# Side-chain swaps in a minibinder for a Pseudomonas lactoylglutathione lyase-like lyase

Target sequence: MIGYVMIGSNDIKKSRRFYDPLMKFLGAAPKATASDERVAYVPAGGSPVLALTRPYNGEPASAGNGTMIALPVASRSLVEEAYALVLSLGAVDDGAPGVRSDGVNSFYSCYFRDTVGNKLCICHFG

Starting minibinder, 87 residues: GGGGSEEEDEELLKEIEKLRKLIVKLFKKHAAAAKSEKQKQNFYKRFLRRAKKYQKLVKDPDASLKDYIKELKKIVKFIKRAIKKAQ

Folding the sequences together gives this model.
């Protein structure tokens, strides 16, 4: 079980322009710290699931090669809607909605990179 | 300083949000109208070509919010035409 994922940002305000609409679509609202150095996205009645921060060590944030964050949705239609949303927010395409397989299971997903280059997936297991 | 510019920017950002919501709505409408997976995938390819232009504007430090709106409006027009063709 994963508690939450932290994503580094070089410009929290710019990152929020991307993540606030996406996380709202997924059902989570932003909660920013007083310093604007961190924002957490919290579903109604839940705990934070994703957060943005300036890196603690003061170095520029960068994407982790080989890391991907998969965010589930309840239907194939929501995968398609999320794809349109993220591309209209300036995401870099890394795979249009479609069926994928790992040899045993299949799922419906799209892939993209955020404005820092982090790879994400919106997926439906069904 | 620059308060007048801030009010204009706020109006332009609201227009961008409106266009984004419309793009998502039209994307759903195309998906409902599409007659095959092949037609969907062809639409995604054509949509992506236009989204890449928008991505370049978002990365360009000299691009204005009005440039964003112009490009998003082209995307809206493209999707509307694609829906009519699919119906």

The site on the lyase centred on a helix carrying E80, E81, Y83, A84, L85, L87, S88 and L89, followed by a stretch running from G90 to P97. The binder covered it with its first and second helices. No measurements entered this study; every structure and outcome was predicted.

Each step altered the template, meaning the best design up to that point, and was compared with it. All swaps refer to binder residues.

## 1. A31L

A31, in the binder's first helix, only grazed target E80. With A31L, predicted association was favored over the starting design, and the variant became the template. Leucine rested against E80, probably because its longer side chain could reach the glutamate's nonpolar stem. Target Y83 also exchanged its contact with binder F27 for one with Y44.

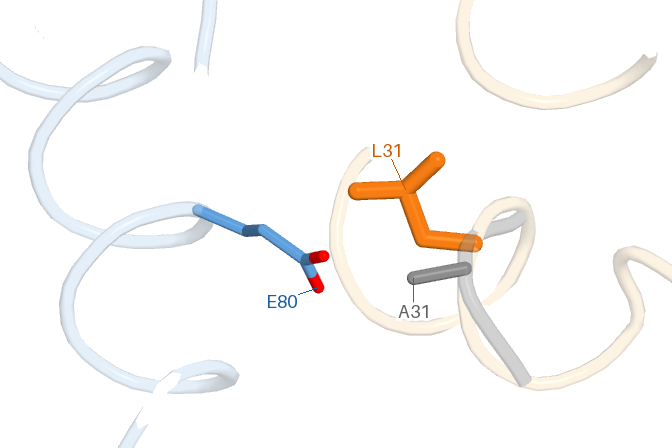
A31L beside target E80, with the old side chain in gray, the new one in orange and target residues in blue. Each close-up shows one of several predicted models, with close polar atoms joined by dashes; the description keeps to bonds found in a majority of the models.

## 2. Y44L

Y44, in the second helix, lay against target Y83, A96 and P97. Modelled binding of the Y44L variant was impaired, and it was discarded. Leucine merely brushed Y83, and binder Q41 lost its hydrogen bond to the target's P97 backbone. A broad ring was apparently needed to span this patch.

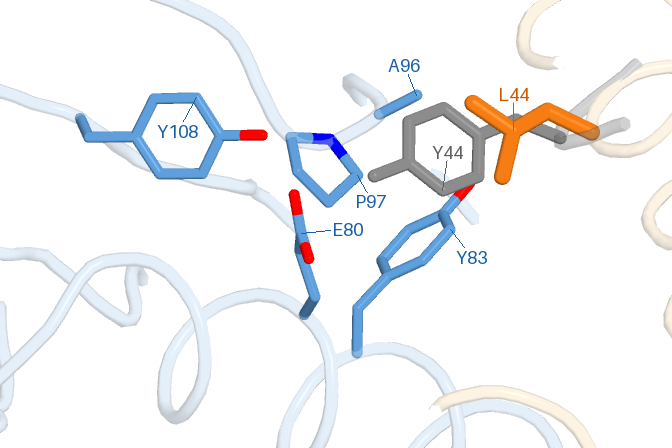
Y44L with target E80, Y83, A96, P97 and Y108.

## 3. R20E/Y54H

R20, in the first helix, contacted target L85, S88 and L89, while Y54, in the second, covered S88, L89 and G90. In silico, R20E/Y54H left affinity about the same, so the template stood. Glutamate retained only L89, and histidine sat against S88, hydrogen bonding to its backbone. That bond, with new contacts from binder V58 and L72, may have offset the lost packing.

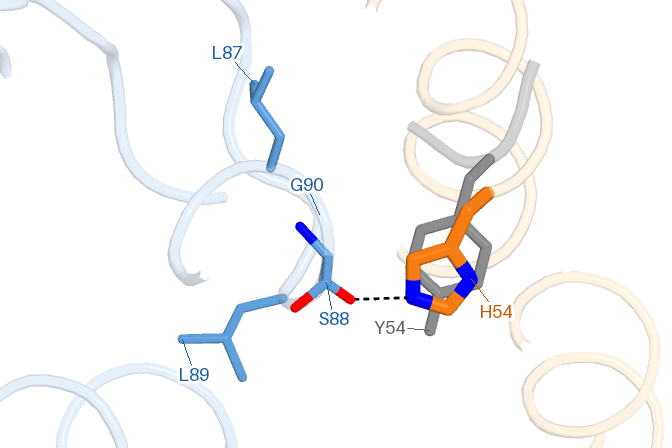
Y54H with target L87, S88, L89 and G90.

## 4. Q41S/Y54H

Here Y54H was paired with a swap of second-helix Q41, which hydrogen bonded to the target's P97 backbone. In a word, the prediction was worse, and neither swap was kept. Histidine bonded to S88 as before, but serine had no stable partner. Since Y54H had just appeared in a neutral pair, the likelier cause was serine being too short to reach P97.

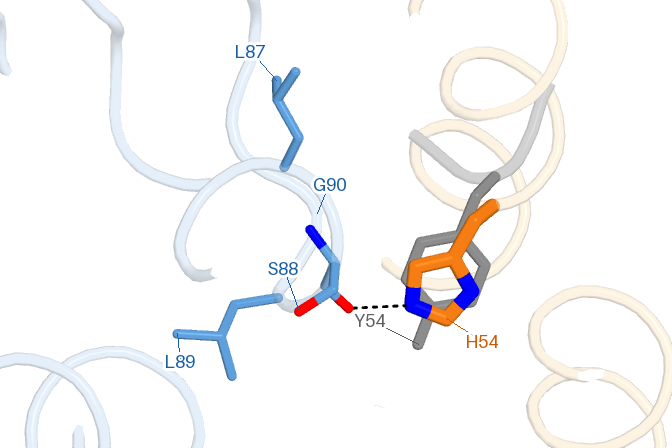
Y54H, from the Q41S/Y54H variant, with target L87, S88, L89 and G90.

## 5. D9E/Y54F

D9, early in the first helix, made no lasting contact with the target, whereas Y54 covered target S88, L89 and G90. The computed association favored D9E/Y54F over the template, and both swaps were carried forward. E9 formed salt bridges with target K13 and R17, while phenylalanine preserved the tyrosine's contacts. Glutamate's extra reach offered a plausible explanation, although the swaps were not tested separately.

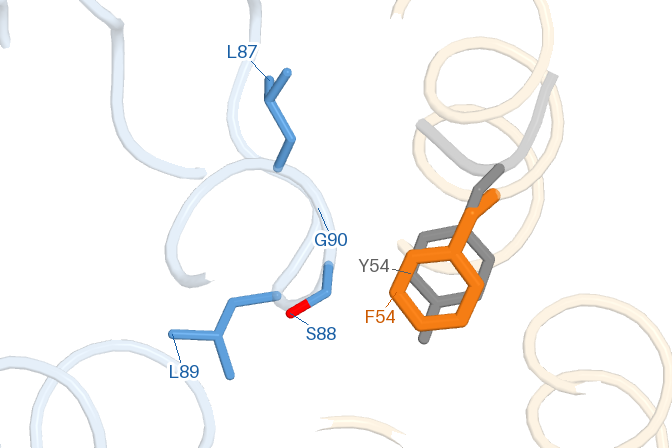
Y54F with target L87, S88, L89 and G90.

## 6. F27Y

F27, in the first helix, rested on target A84. Predicted binding was impaired by F27Y, and phenylalanine stayed. Tyrosine kept A84, leaned on E80 and hydrogen bonded to the E80 backbone, while binder R20 lost S88. The new bond may not have repaid the cost of removing water from a hydroxyl and fitting it into a close interface.

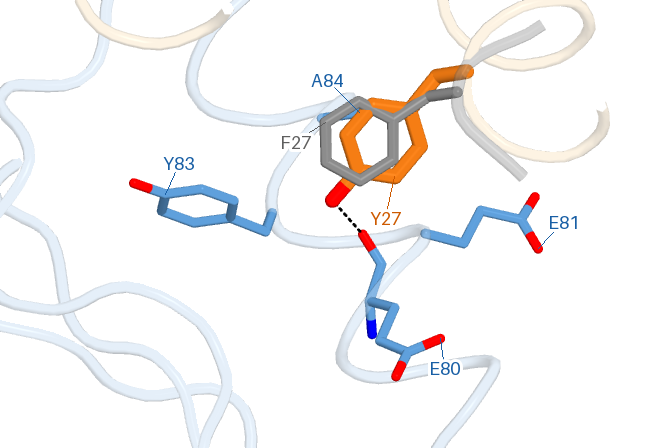
F27Y with target E80, E81, Y83 and A84.

## 7. V58G

V58, late in the second helix, touched target G90 and made a backbone hydrogen bond with target K14. In the models, V58G did not appreciably alter affinity and was not adopted. Glycine only skimmed K14. Gains and losses elsewhere may have balanced: binder E17, for example, gained a salt bridge to target K24, while binder E9 lost its bridge to R17.

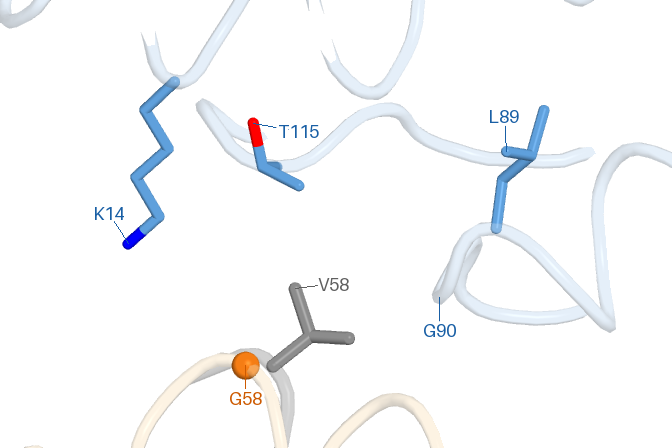
V58G with target K14, L89, G90 and T115.

## 8. K28L/L72I

K28, in the first helix, lay along target E81 and formed a salt bridge with it; L72, in the third, lightly touched target S88. The computed verdict on K28L/L72I was worse, and the pair was dropped. L28 contacted E80 and E81 but could not pair with their charges, and I72 made no stable contact. The missing salt bridge was the most evident suspect, though second-helix contacts also shifted.

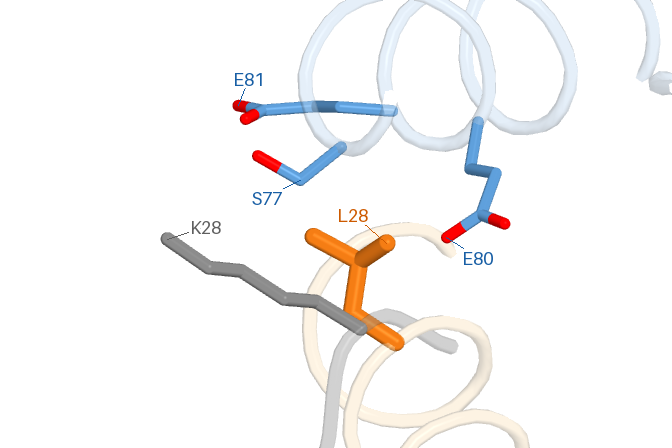
K28L with target S77, E80 and E81.

## 9. E17D

E17, in the first helix, had no persistent partner on the target. With E17D, predicted association was on par with the template, which was retained. Aspartate found no partner either, as might be expected when an unengaged side chain is shortened without changing its charge.

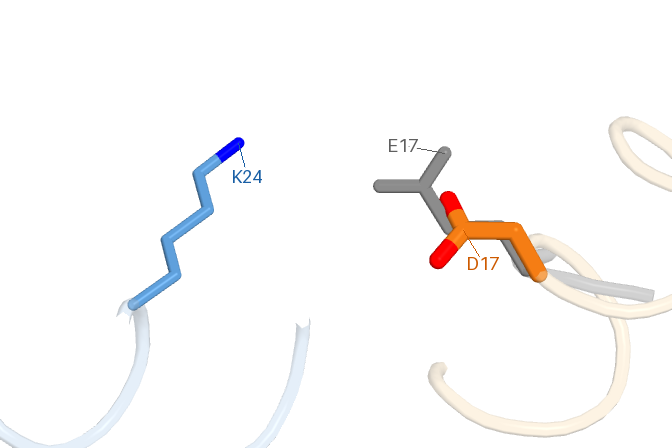
E17D near target K24.

## 10. K59Q

K59, near the end of the second helix, made glancing contact with target V92. Modelled binding of the K59Q variant was essentially unchanged, and the swap was left out. Glutamine brushed T115 instead, and binder Q55 picked up G90. The positive charge seemed to contribute little at this edge.

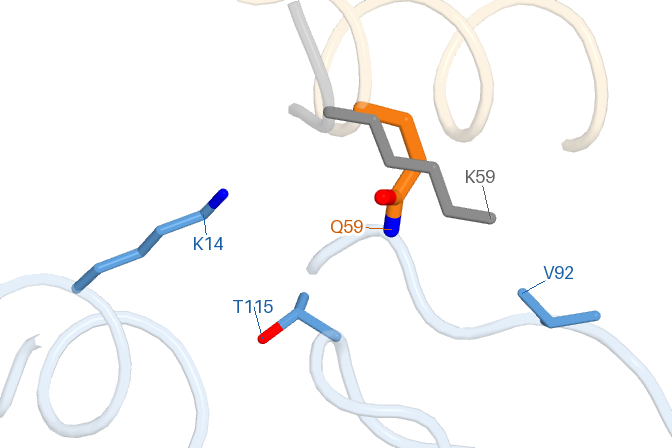
K59Q with target K14, V92 and T115.

## 11. F27L

This step returned to F27, the first-helix ring over target A84. In silico, F27L lowered affinity sharply, and it was rejected. Leucine still touched A84, and binder L48 and V58 even gained contacts, so the contacts alone did not explain the drop. Taken with F27Y, the result suggested that the space above the small alanine suited a flat, wholly nonpolar ring.

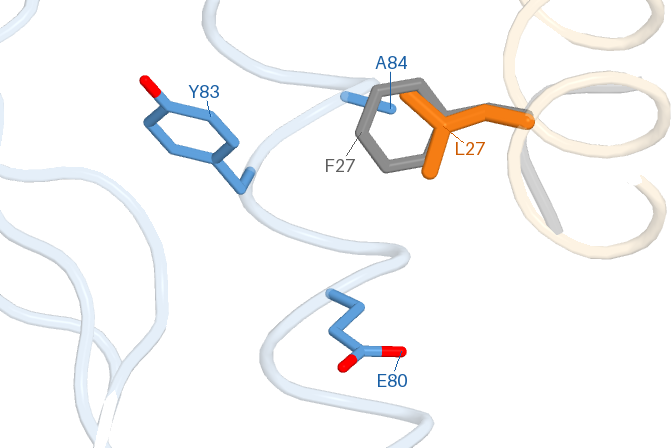
F27L with target E80, Y83 and A84.

## 12. E17W/K40R

First-helix E17 was unengaged, while second-helix K40 formed a salt bridge with target E80. The prediction for E17W/K40R came out worse, leaving the template in place. Tryptophan reached target P21, and arginine kept the bridge while adding a hydrogen bond to target Y108. However, binder Q41 lost its P97 bond, Y44 lost Y83 and I23 lost S88. One or both larger side chains may have disturbed the surrounding fit.

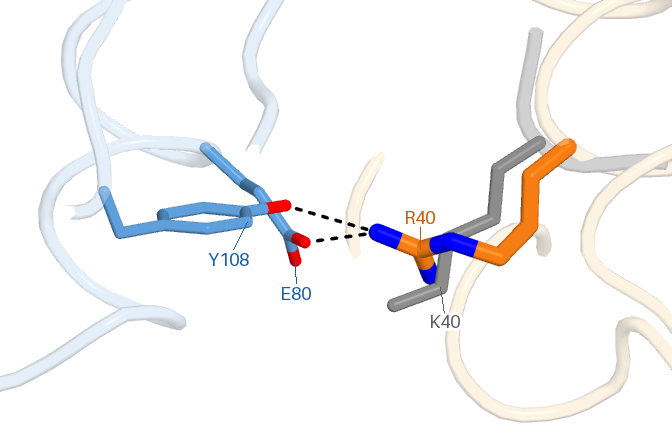
K40R with target E80 and Y108.

## 13. E37D/Y44N

In the second helix, E37 grazed target P97, and Y44 spanned Y83, A96 and P97. For E37D/Y44N, computed association was disfavored relative to the template, and neither swap was retained. Both new residues fell out of stable contact, and the binder's K40 salt bridge and Q41 hydrogen bond disappeared. As with Y44L, removing the ring probably loosened this region, though E37D may have contributed.

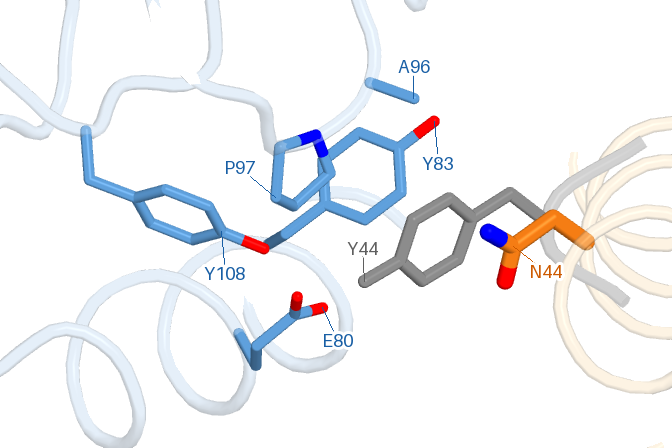
Y44N with target E80, Y83, A96, P97 and Y108.

## 14. K40Y/L65V

K40 paired with target E80, and L65, in the third helix, just reached target R17. Predicted binding of the K40Y/L65V variant was severely impaired, and it was abandoned. Neither replacement held on to the target; binder Q41 also lost P97, and F47 lost A84. Removing the positive charge opposite E80 was the likely main cause, although L65V could not be excluded.

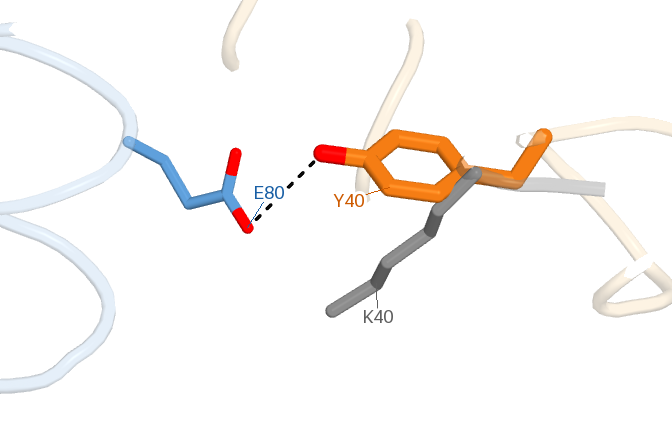
K40Y beside target E80.

## 15. L31M/A51R

First-helix L31 rested against target E80, and second-helix A51 against target L87. The models indicated that L31M/A51R would greatly lower affinity, so the template was kept. Methionine maintained the E80 contact, and arginine touched L87 while hydrogen bonding to the L87 and A91 backbones. Yet binder F47 lost A84 and F54 lost G90. A long, charged residue may have crowded a place suited to alanine, though its effect was not isolated.

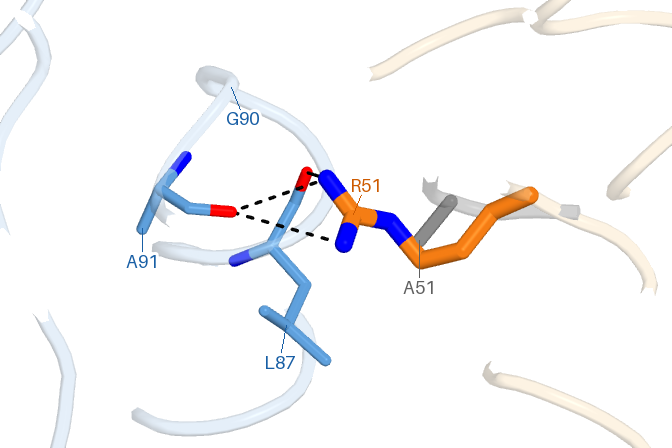
A51R with target L87, G90 and A91.

## 16. Y44F/L48Y

Y44 covered target Y83, A96 and P97, and L48, one helical turn away, met target D93. In a word, Y44F/L48Y was predicted to be neutral, and it was not carried forward. Phenylalanine kept the tyrosine's partners and added E80, while Y48 still met D93. Alongside the earlier swaps at 44, this implied that the ring mattered more than its hydroxyl.

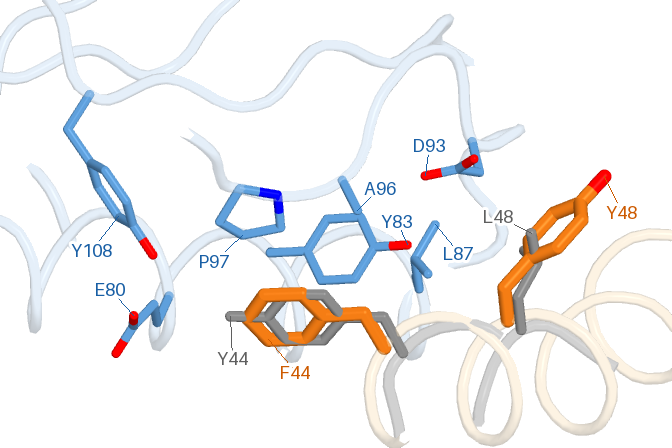
Y44F/L48Y with target E80, Y83, L87, D93, A96, P97 and Y108.

## 17. R20Q/F54M

R20 lay across target P21, L85, S88 and L89, and F54 across S88, L89 and G90. With R20Q/F54M, predicted association was favored over the template, and both swaps were adopted. Glutamine kept L89 and hydrogen bonded to the S88 backbone, while methionine only skimmed L87, S88 and G90. Binder E17 gained a salt bridge to target K24, L48 reached L87 and V58 reached T115, although I23 lost S88. Less bulky side chains may have let the helices settle more favorably, but neither swap could be credited alone.

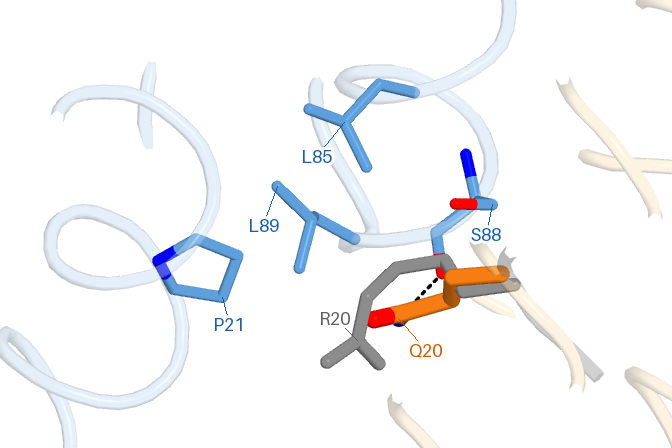
R20Q with target P21, L85, S88 and L89.

## The final design and the target's preferences

The best design overall carried D9E/R20Q/A31L/Y54M. It was predicted to bind far better than the starting design, with a confidently modelled interface.

Final sequence: GGGGSEEEEEELLKEIEKLQKLIVKLFKKHLAAAKSEKQKQNFYKRFLRRAKKMQKLVKDPDASLKDYIKELKKIVKFIKRAIKKAQ

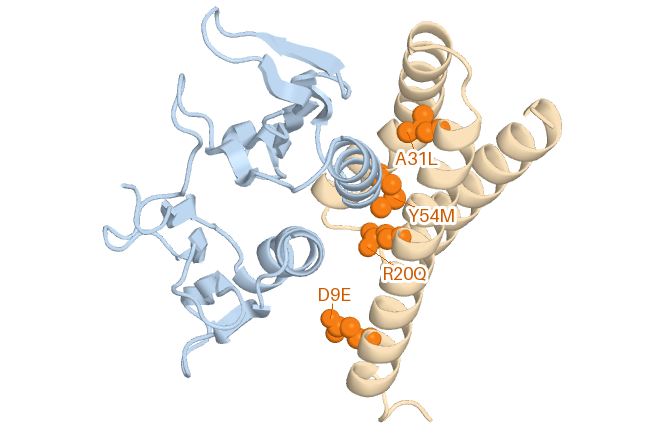
The final complex, with the target in pale blue, the binder in pale orange and the side chains that differ from the start as orange spheres.

The predictions favored a nonpolar core on the binder: phenylalanine at 27 over target A84, an aromatic ring at 44 across Y83, A96 and P97, and leucine at 31 against E80. Alanine at 51 appeared to suit the close approach to L87.

Around that core, they favored complementary charges, with binder K28 and K40 facing target E81 and E80, and binder E9 facing target K13 and R17. Glutamines at 20 and 41 supplied hydrogen bonds to the target backbone at S88 and P97; every variant that lost the Q41 bond was predicted to bind less well. Binder positions 54, 58 and 59 appeared more permissive.

The predictions argued against leucine or tyrosine at 27 and against removing the ring at 44. Less certainly, because these swaps came in pairs, they disfavored uncharged residues at 28 and 40, a short side chain at 41 and a bulky one at 51. An added hydrogen bond did not ensure better predicted binding, particularly when existing packing was lost with it.